# Substitutions in a minibinder for D-aminoacyl-tRNA deacylase

## The starting design and how it sits

The starting design is a 73-residue minibinder that lays its second strand alongside a strand of its target, bacterial D-aminoacyl-tRNA deacylase. All structures and outcomes here are computed by modelling the complex, and none is measured.

Target sequence: MRIVIQRVSQAKVEVQGRAVGEIDRGLMVLVGVGHGDTLAEVKWLAEKTASLRIFPDDDGKMNRSLLDIGGSVLAISQFTLLGDCRKGRRPGFTDAAEPQIASERYEDYMQCLRDLGVRVEQGIFAADMQVRLTNDGPVTLVIDRVPS

Starting binder sequence: GEELDPVVSARRDGRKVTIDMRLPPDFDAAPALLVLLPLLATPEPVLEADFGDLTVTAERDDDGRVTARIRRR

This is the structural model for those sequences.
Amino acid sequence: MRIVIQRVSQAKVEVQGRAVGEIDRGLMVLVGVGHGDTLAEVKWLAEKTASLRIFPDDDGKMNRSLLDIGGSVLAISQFTLLGDCRKGRRPGFTDAAEPQIASERYEDYMQCLRDLGVRVEQGIFAADMQVRLTNDGPVTLVIDRVPS
Amino acid sequence: GEELDPVVSARRDGRKVTIDMRLPPDFDAAPALLVLLPLLATPEPVLEADFGDLTVTAERDDDGRVTARIRRR
Repeated sequence: MRIVIQRVSQAKVEVQGRAVGEIDRGLMVLVGVGHGDTLAEVKWLAEKTASLRIFPDDDGKMNRSLLDIGGSVLAISQFTLLGDCRKGRRPGFTDAAEPQIASERYEDYMQCLRDLGVRVEQGIFAADMQVRLTNDGPVTLVIDRVPS
Repeated sequence: GEELDPVVSARRDGRKVTIDMRLPPDFDAAPALLVLLPLLATPEPVLEADFGDLTVTAERDDDGRVTARIRRR
């Protein structure tokens, strides 16, 4: 499972010109589900998303997490994330999960975040989406968790 | 190779950067975002990177807008 985290002061997703998810300060997260991803990868990445200290404190030091600031997540499903770097992975590894599994793990990721106390807004799985955000950065992270 | 037009653009307004992304079904725009964002932090007019069988090119226009496109090799 791979996520791309972008720190934002606001983010919104639209489908057919209608807003379907919107956040203020927090993280826009692109979620790519790999073949064989389980709840273990999901939980690990959700906990990382919520707990990484990537927000400034009162002294401007990166000491606060998403939870500490009460920030939100806009979670956006991607079928394939970063064009599937198969050439950088050894034989027998598969790329994207089947759509049904990808949808389930995406929902699991959002539910794990909600269980941690994070407000989660979402896109629509497999829809033609327009995402607009205000970058609060530069803070962009690519985080992988691969099944063992 | 097949070329896929990018759907990511950015505009700087002072210190704020607004980013627009179009995410069609089965299209991964994340490589375009990852090339576009570093370009905003440099004086370079163009930045290019490979992501597996994809080549991503980000370009700054005369108005300071940055756009990224994806080409499949």

Binder residues V17, I19, M21 and L23 form backbone hydrogen bonds with target N135, L133, V131 and M129, respectively. Along the same strand, D20 and R22 make salt bridges with target R132 and D128. The following loop meets the target at A126 to D128 and at T80 and L81, and the binder's first helix rests L34 against target V142 and L37 against target T140.

Each trial makes one substitution in the binder and is compared with the parent sequence, the best design up to that point.

## Trial 1: A29V

What happens when A29, in the binder's first helix, becomes valine?

Result: Computed binding stays about the same. Alanine's backbone hydrogen-bonds to target Q78, whereas valine only grazes that residue, and binder A30 loses its contact with target L81. These contacts appear to be dispensable, and A29V is not kept.

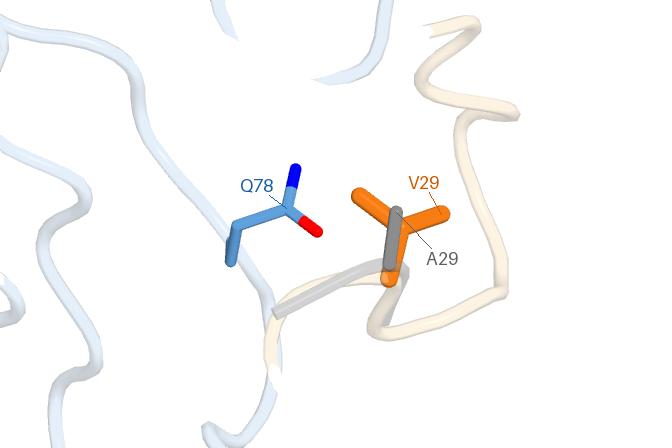
A29V beside target Q78, with the old side chain in gray, the new one in orange and target residues in blue. In every panel, a dashed line is a polar contact in that particular model; the discussion ignores those that don't recur across predictions.

## Trial 2: D20N

How does the design respond to asparagine in place of D20 on the second strand?

Result: Computed binding goes down. Asparagine still lies against target R132, but a neutral hydrogen bond replaces the salt bridge. Binder D28 and A30 also lose touch with target T80 and L81, respectively. The contacts do not establish which of these changes, if any, causes the drop.

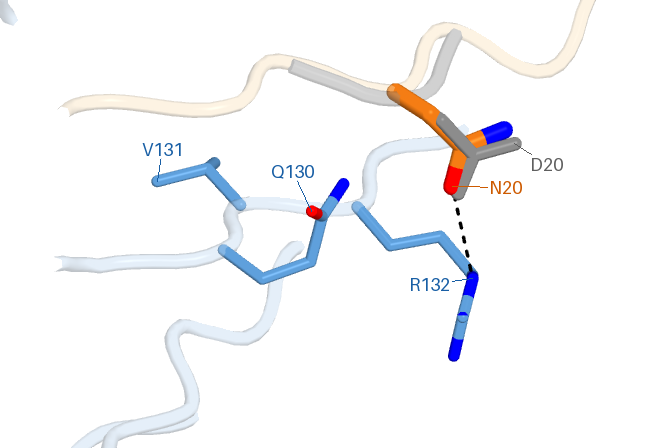
D20N with target Q130, V131 and R132.

## Trial 3: F51I

What does isoleucine do at F51, on the binder's third strand?

Result: It brings computed binding down. Phenylalanine only brushes target C85, and isoleucine has no lasting contact with the target. So faint a contact explains little, though the ring may help support the binder's own fold.

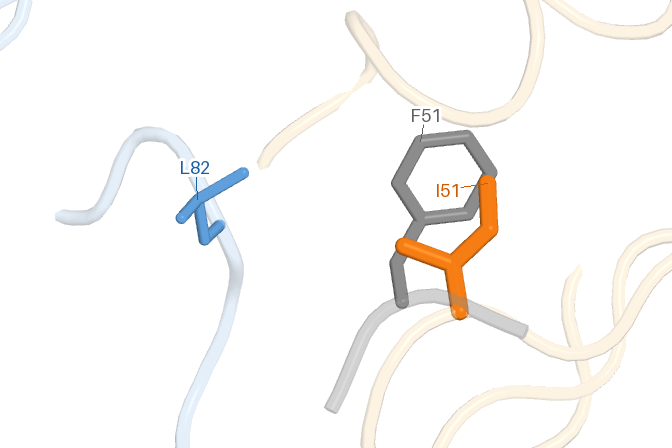
F51I near target L82.

## Trial 4: L23M

What if L23, toward the end of the second strand, becomes methionine?

Result: There is little change in computed binding. The flexible methionine keeps leucine's contacts with target Q78 and M129, including the backbone hydrogen bond to M129, and reaches target L30 instead of V131. Binder A30 loses target L81. One nonpolar contact seems to stand in for another, and the parent sequence remains the starting design.

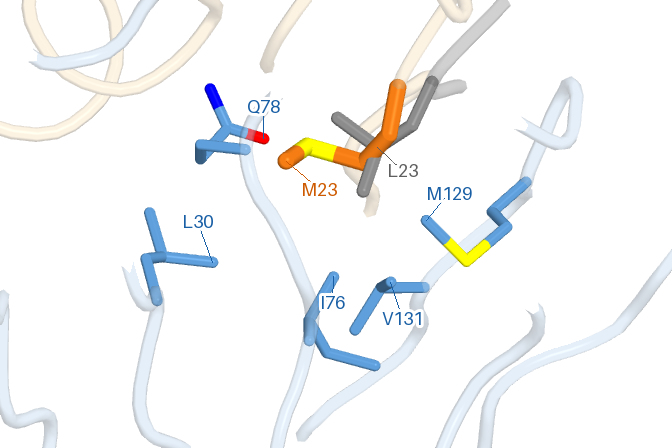
L23M among target L30, I76, Q78, M129 and V131.

## Trial 5: L23V

How does valine fare at the same position?

Result: Computed binding goes up. Valine gives up leucine's contacts with target Q78 and V131 and settles against I76 and M129, with the backbone hydrogen bond to M129 intact. Side chains that branch close to the backbone suit strands, so valine may steady the pairing while fitting this nonpolar spot more neatly than leucine or methionine. L23V is carried forward in the parent sequence.

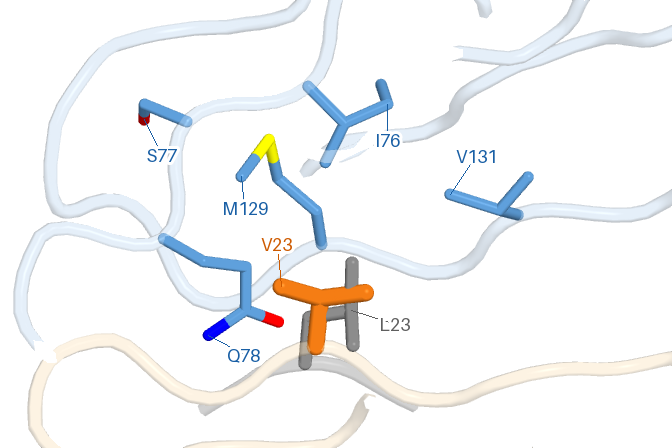
L23V among target I76, S77, Q78, M129 and V131.

## Trial 6: L37F

What follows from placing phenylalanine at L37 in the first helix?

Result: The substitution sends computed binding down. Leucine touches target T140, while the ring lies against Q6, N135 and P138, and binder P25 loses target A127. The ring cannot offer conventional hydrogen bonds to the amides of Q6 and N135, which may make it a poor neighbor for them.

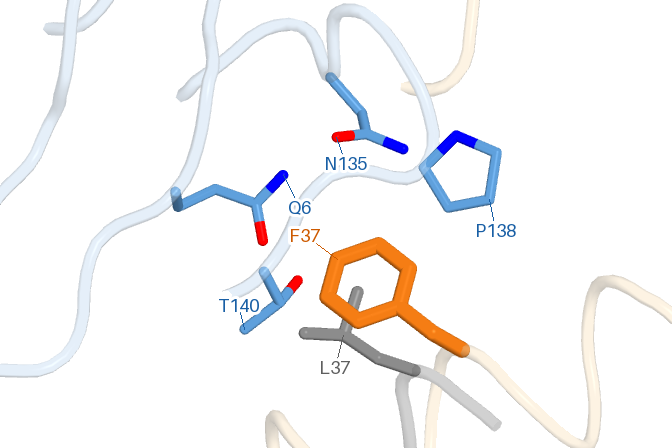
L37F with target Q6, N135, P138 and T140.

## Trial 7: I19V

What is the effect of shortening I19, on the second strand, to valine?

Result: Down goes computed binding. In the parent sequence, isoleucine touches both L133 and N135 of the target. Valine keeps the backbone hydrogen bond and the contact with L133 but no longer reaches N135. Being one carbon smaller, it probably leaves this space underfilled.

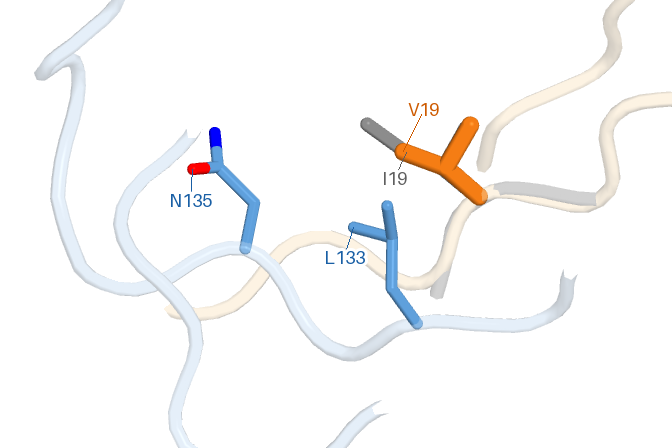
I19V beside target L133 and N135.

## Trial 8: G52M

What happens when G52, in the loop after the third strand, becomes methionine?

Result: Computed binding goes down sharply. Neither residue holds a persistent contact with the target, so contacts do not explain the loss. Glycine can adopt backbone angles that strain other residues, and the loop may depend on that freedom.

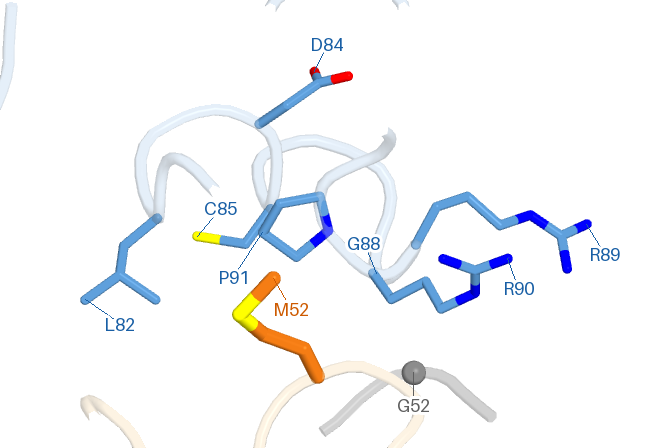
G52M, with the old binder laid onto the new pose, near target L82, D84, C85 and G88 to P91.

## Trial 9: D20L

How does leucine compare with aspartate at binder position 20?

Result: Computed binding is essentially unchanged. Leucine lies against target R132 without a salt bridge, and the backbone of binder M21 loses its hydrogen bond to target Q130. The salt bridge therefore looks optional, and its loss alone is unlikely to explain D20N. Leucine may compensate through nonpolar contact with the arginine's carbon chain. The parent sequence keeps D20.

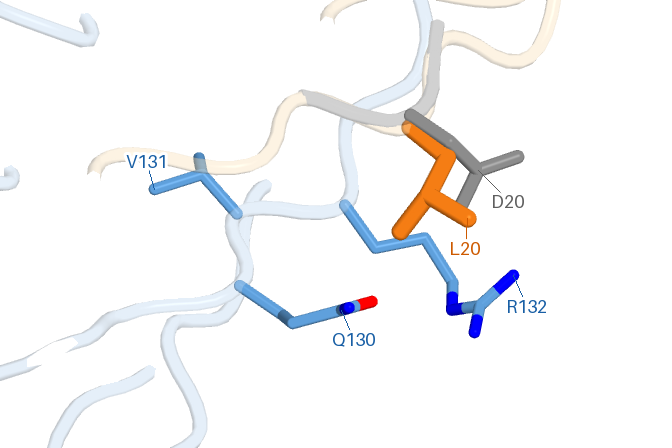
D20L with target Q130, V131 and R132.

## Trial 10: G52S

What about serine, a small polar residue, at G52?

Result: Computed binding goes down, though less than with methionine. Serine, like glycine, forms no stable contact with the target. That both substitutions cost something fits the idea that this loop needs glycine's backbone freedom, with extra bulk perhaps adding to the penalty.

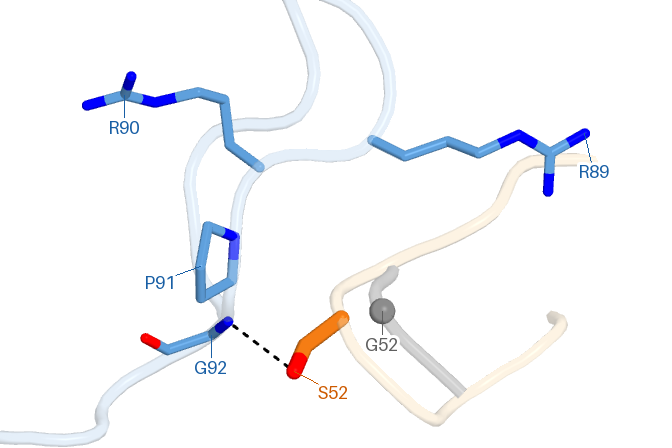
G52S near target R89, R90, P91 and G92.

## Trial 11: L34F

How does the first helix take phenylalanine at L34?

Result: With this substitution, computed binding goes down. Leucine sits against target L82 and V142, while phenylalanine keeps V142 and trades L82 for V4. Both side chains are nonpolar, so the difference is probably shape, with the rigid ring fitting less well between the helix and the target.

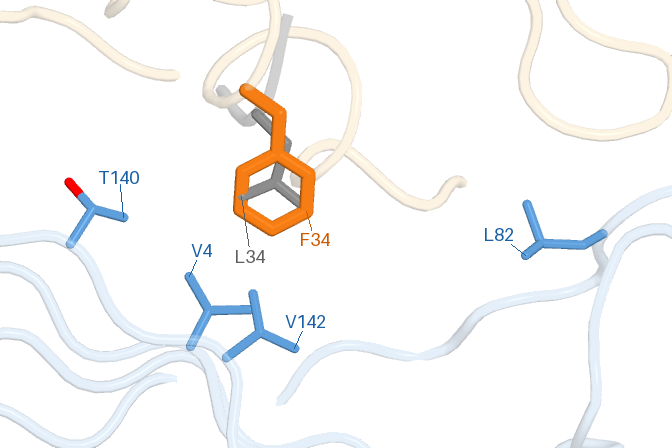
L34F among target V4, L82, T140 and V142.

## Trial 12: R11K

What comes of exchanging R11, on the binder's first strand, for lysine?

Result: Computed binding holds roughly level. Neither side chain engages the target consistently, and the positive charge is preserved, so little at the interface would be expected to change. R11 stays.

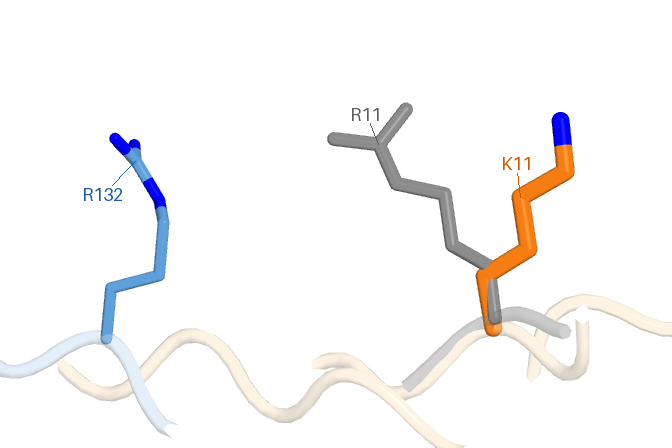
R11K with target R132.

## Trial 13: I19W

What does tryptophan do in place of binder I19?

Result: Computed binding goes far down. Isoleucine touches target L133 and N135, but with tryptophan the binder cannot be placed reliably, so there are no new contacts to interpret. The large ring system plausibly crowds the paired strands. Taken with I19V, this suggests a narrow size preference.

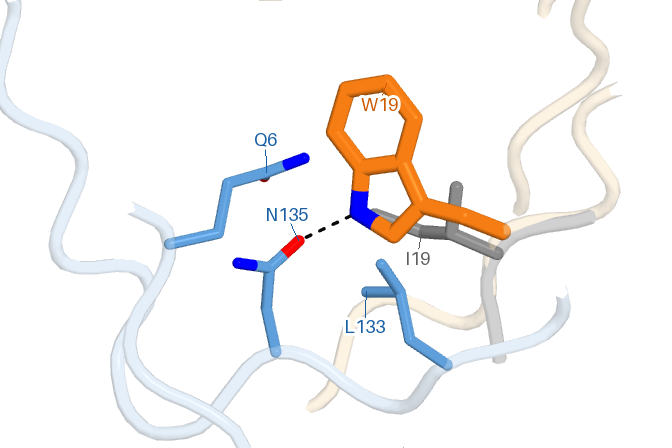
I19W with target Q6, L133 and N135.

## Trial 14: L34D

What if binder L34 becomes aspartate?

Result: Computed binding goes down by a large margin. Leucine's contacts with target L82 and V142 disappear, and aspartate finds no lasting replacement. A charged group is costly to take out of water and set against nonpolar side chains, which likely makes this worse than the change of shape in L34F.

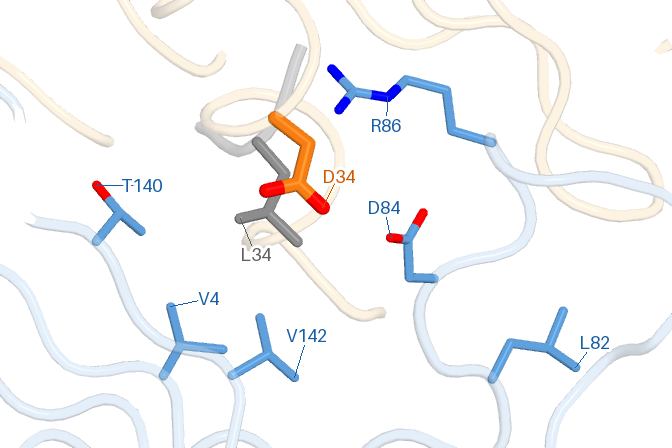
L34D with target V4, L82, D84, R86, T140 and V142.

## Trial 15: L37Q

How does glutamine fare at binder position 37?

Result: It takes computed binding up. Leucine's contact with target T140 gives way to hydrogen bonds with target Q6 and N135. Phenylalanine reaches these same residues and lowers computed binding, so the gain probably comes from glutamine's amide, which can both donate and accept hydrogen bonds. L37Q joins L23V in the parent sequence.

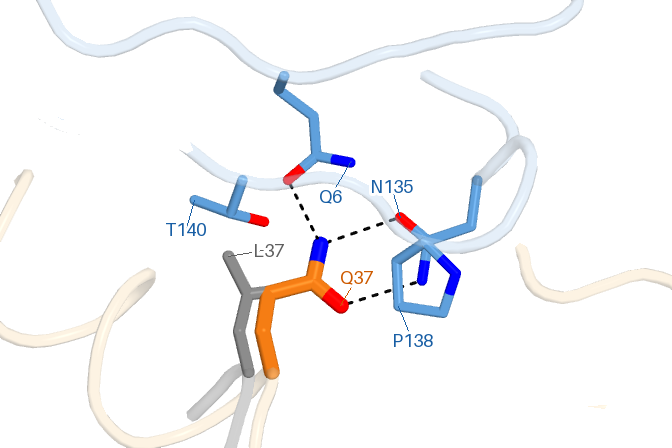
L37Q with target Q6, N135, P138 and T140.

## Trial 16: A30L

What happens when A30, early in the first helix, grows to leucine?

Result: Computed binding goes steeply down. Alanine touches target L82, whereas leucine extends to target V4 and V142. Binder V23 gains a contact with target Q78, but binder L34 loses V142 and binder P25 loses A127. The larger side chain appears to intrude on the space used by L34 and shift the binder. A30L is not kept.

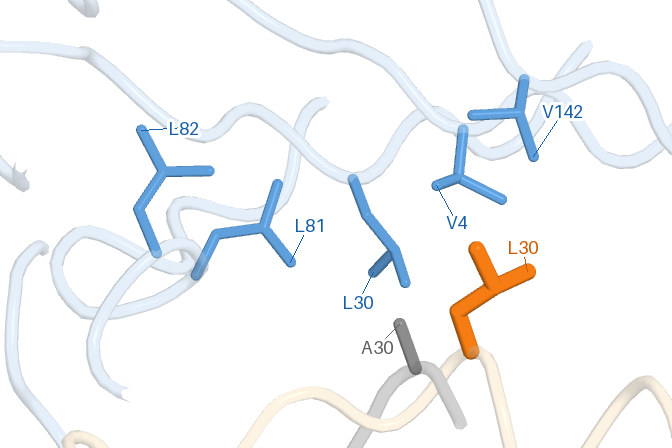
A30L among target V4, L30, L81, L82 and V142.

## The final design: L23V+L37Q

The best design carries L23V+L37Q. Its computed binding is far above that of the starting design, and its interface is predicted with confidence.

Final binder sequence: GEELDPVVSARRDGRKVTIDMRVPPDFDAAPALLVLQPLLATPEPVLEADFGDLTVTAERDDDGRVTARIRRR

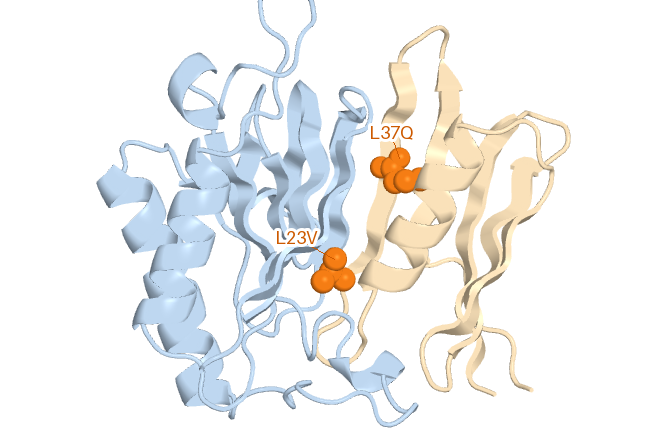
The whole final complex, with the target in pale blue, the binder in pale orange and the side chains that differ from the start as orange spheres.

## What does this target want from a binder?

The predictions favor a strand that pairs with target M129 to N135 through the backbones of binder positions 17, 19, 21 and 23. Isoleucine fits best of the residues tried at 19, and compact valine at 23, against target I76 and M129. Between them, M21 lies against target M28, L30 and V131. Binder position 20, facing target R132, accepts aspartate or leucine but does worse with asparagine.

On the helix, the predictions favor small alanine at 30 beside target L82, leucine at 34 against target L82 and V142, and glutamine at 37 to hydrogen-bond with target Q6 and N135. Binder F51, which touches target L82 in the final design, and G52, which has no lasting target contact, are both best retained.

The changes the predictions disfavor most are added bulk at binder positions 19, 30 and 52 and a negative charge at 34. Shortening I19 or placing phenylalanine at 34 or 37 also lowers computed binding.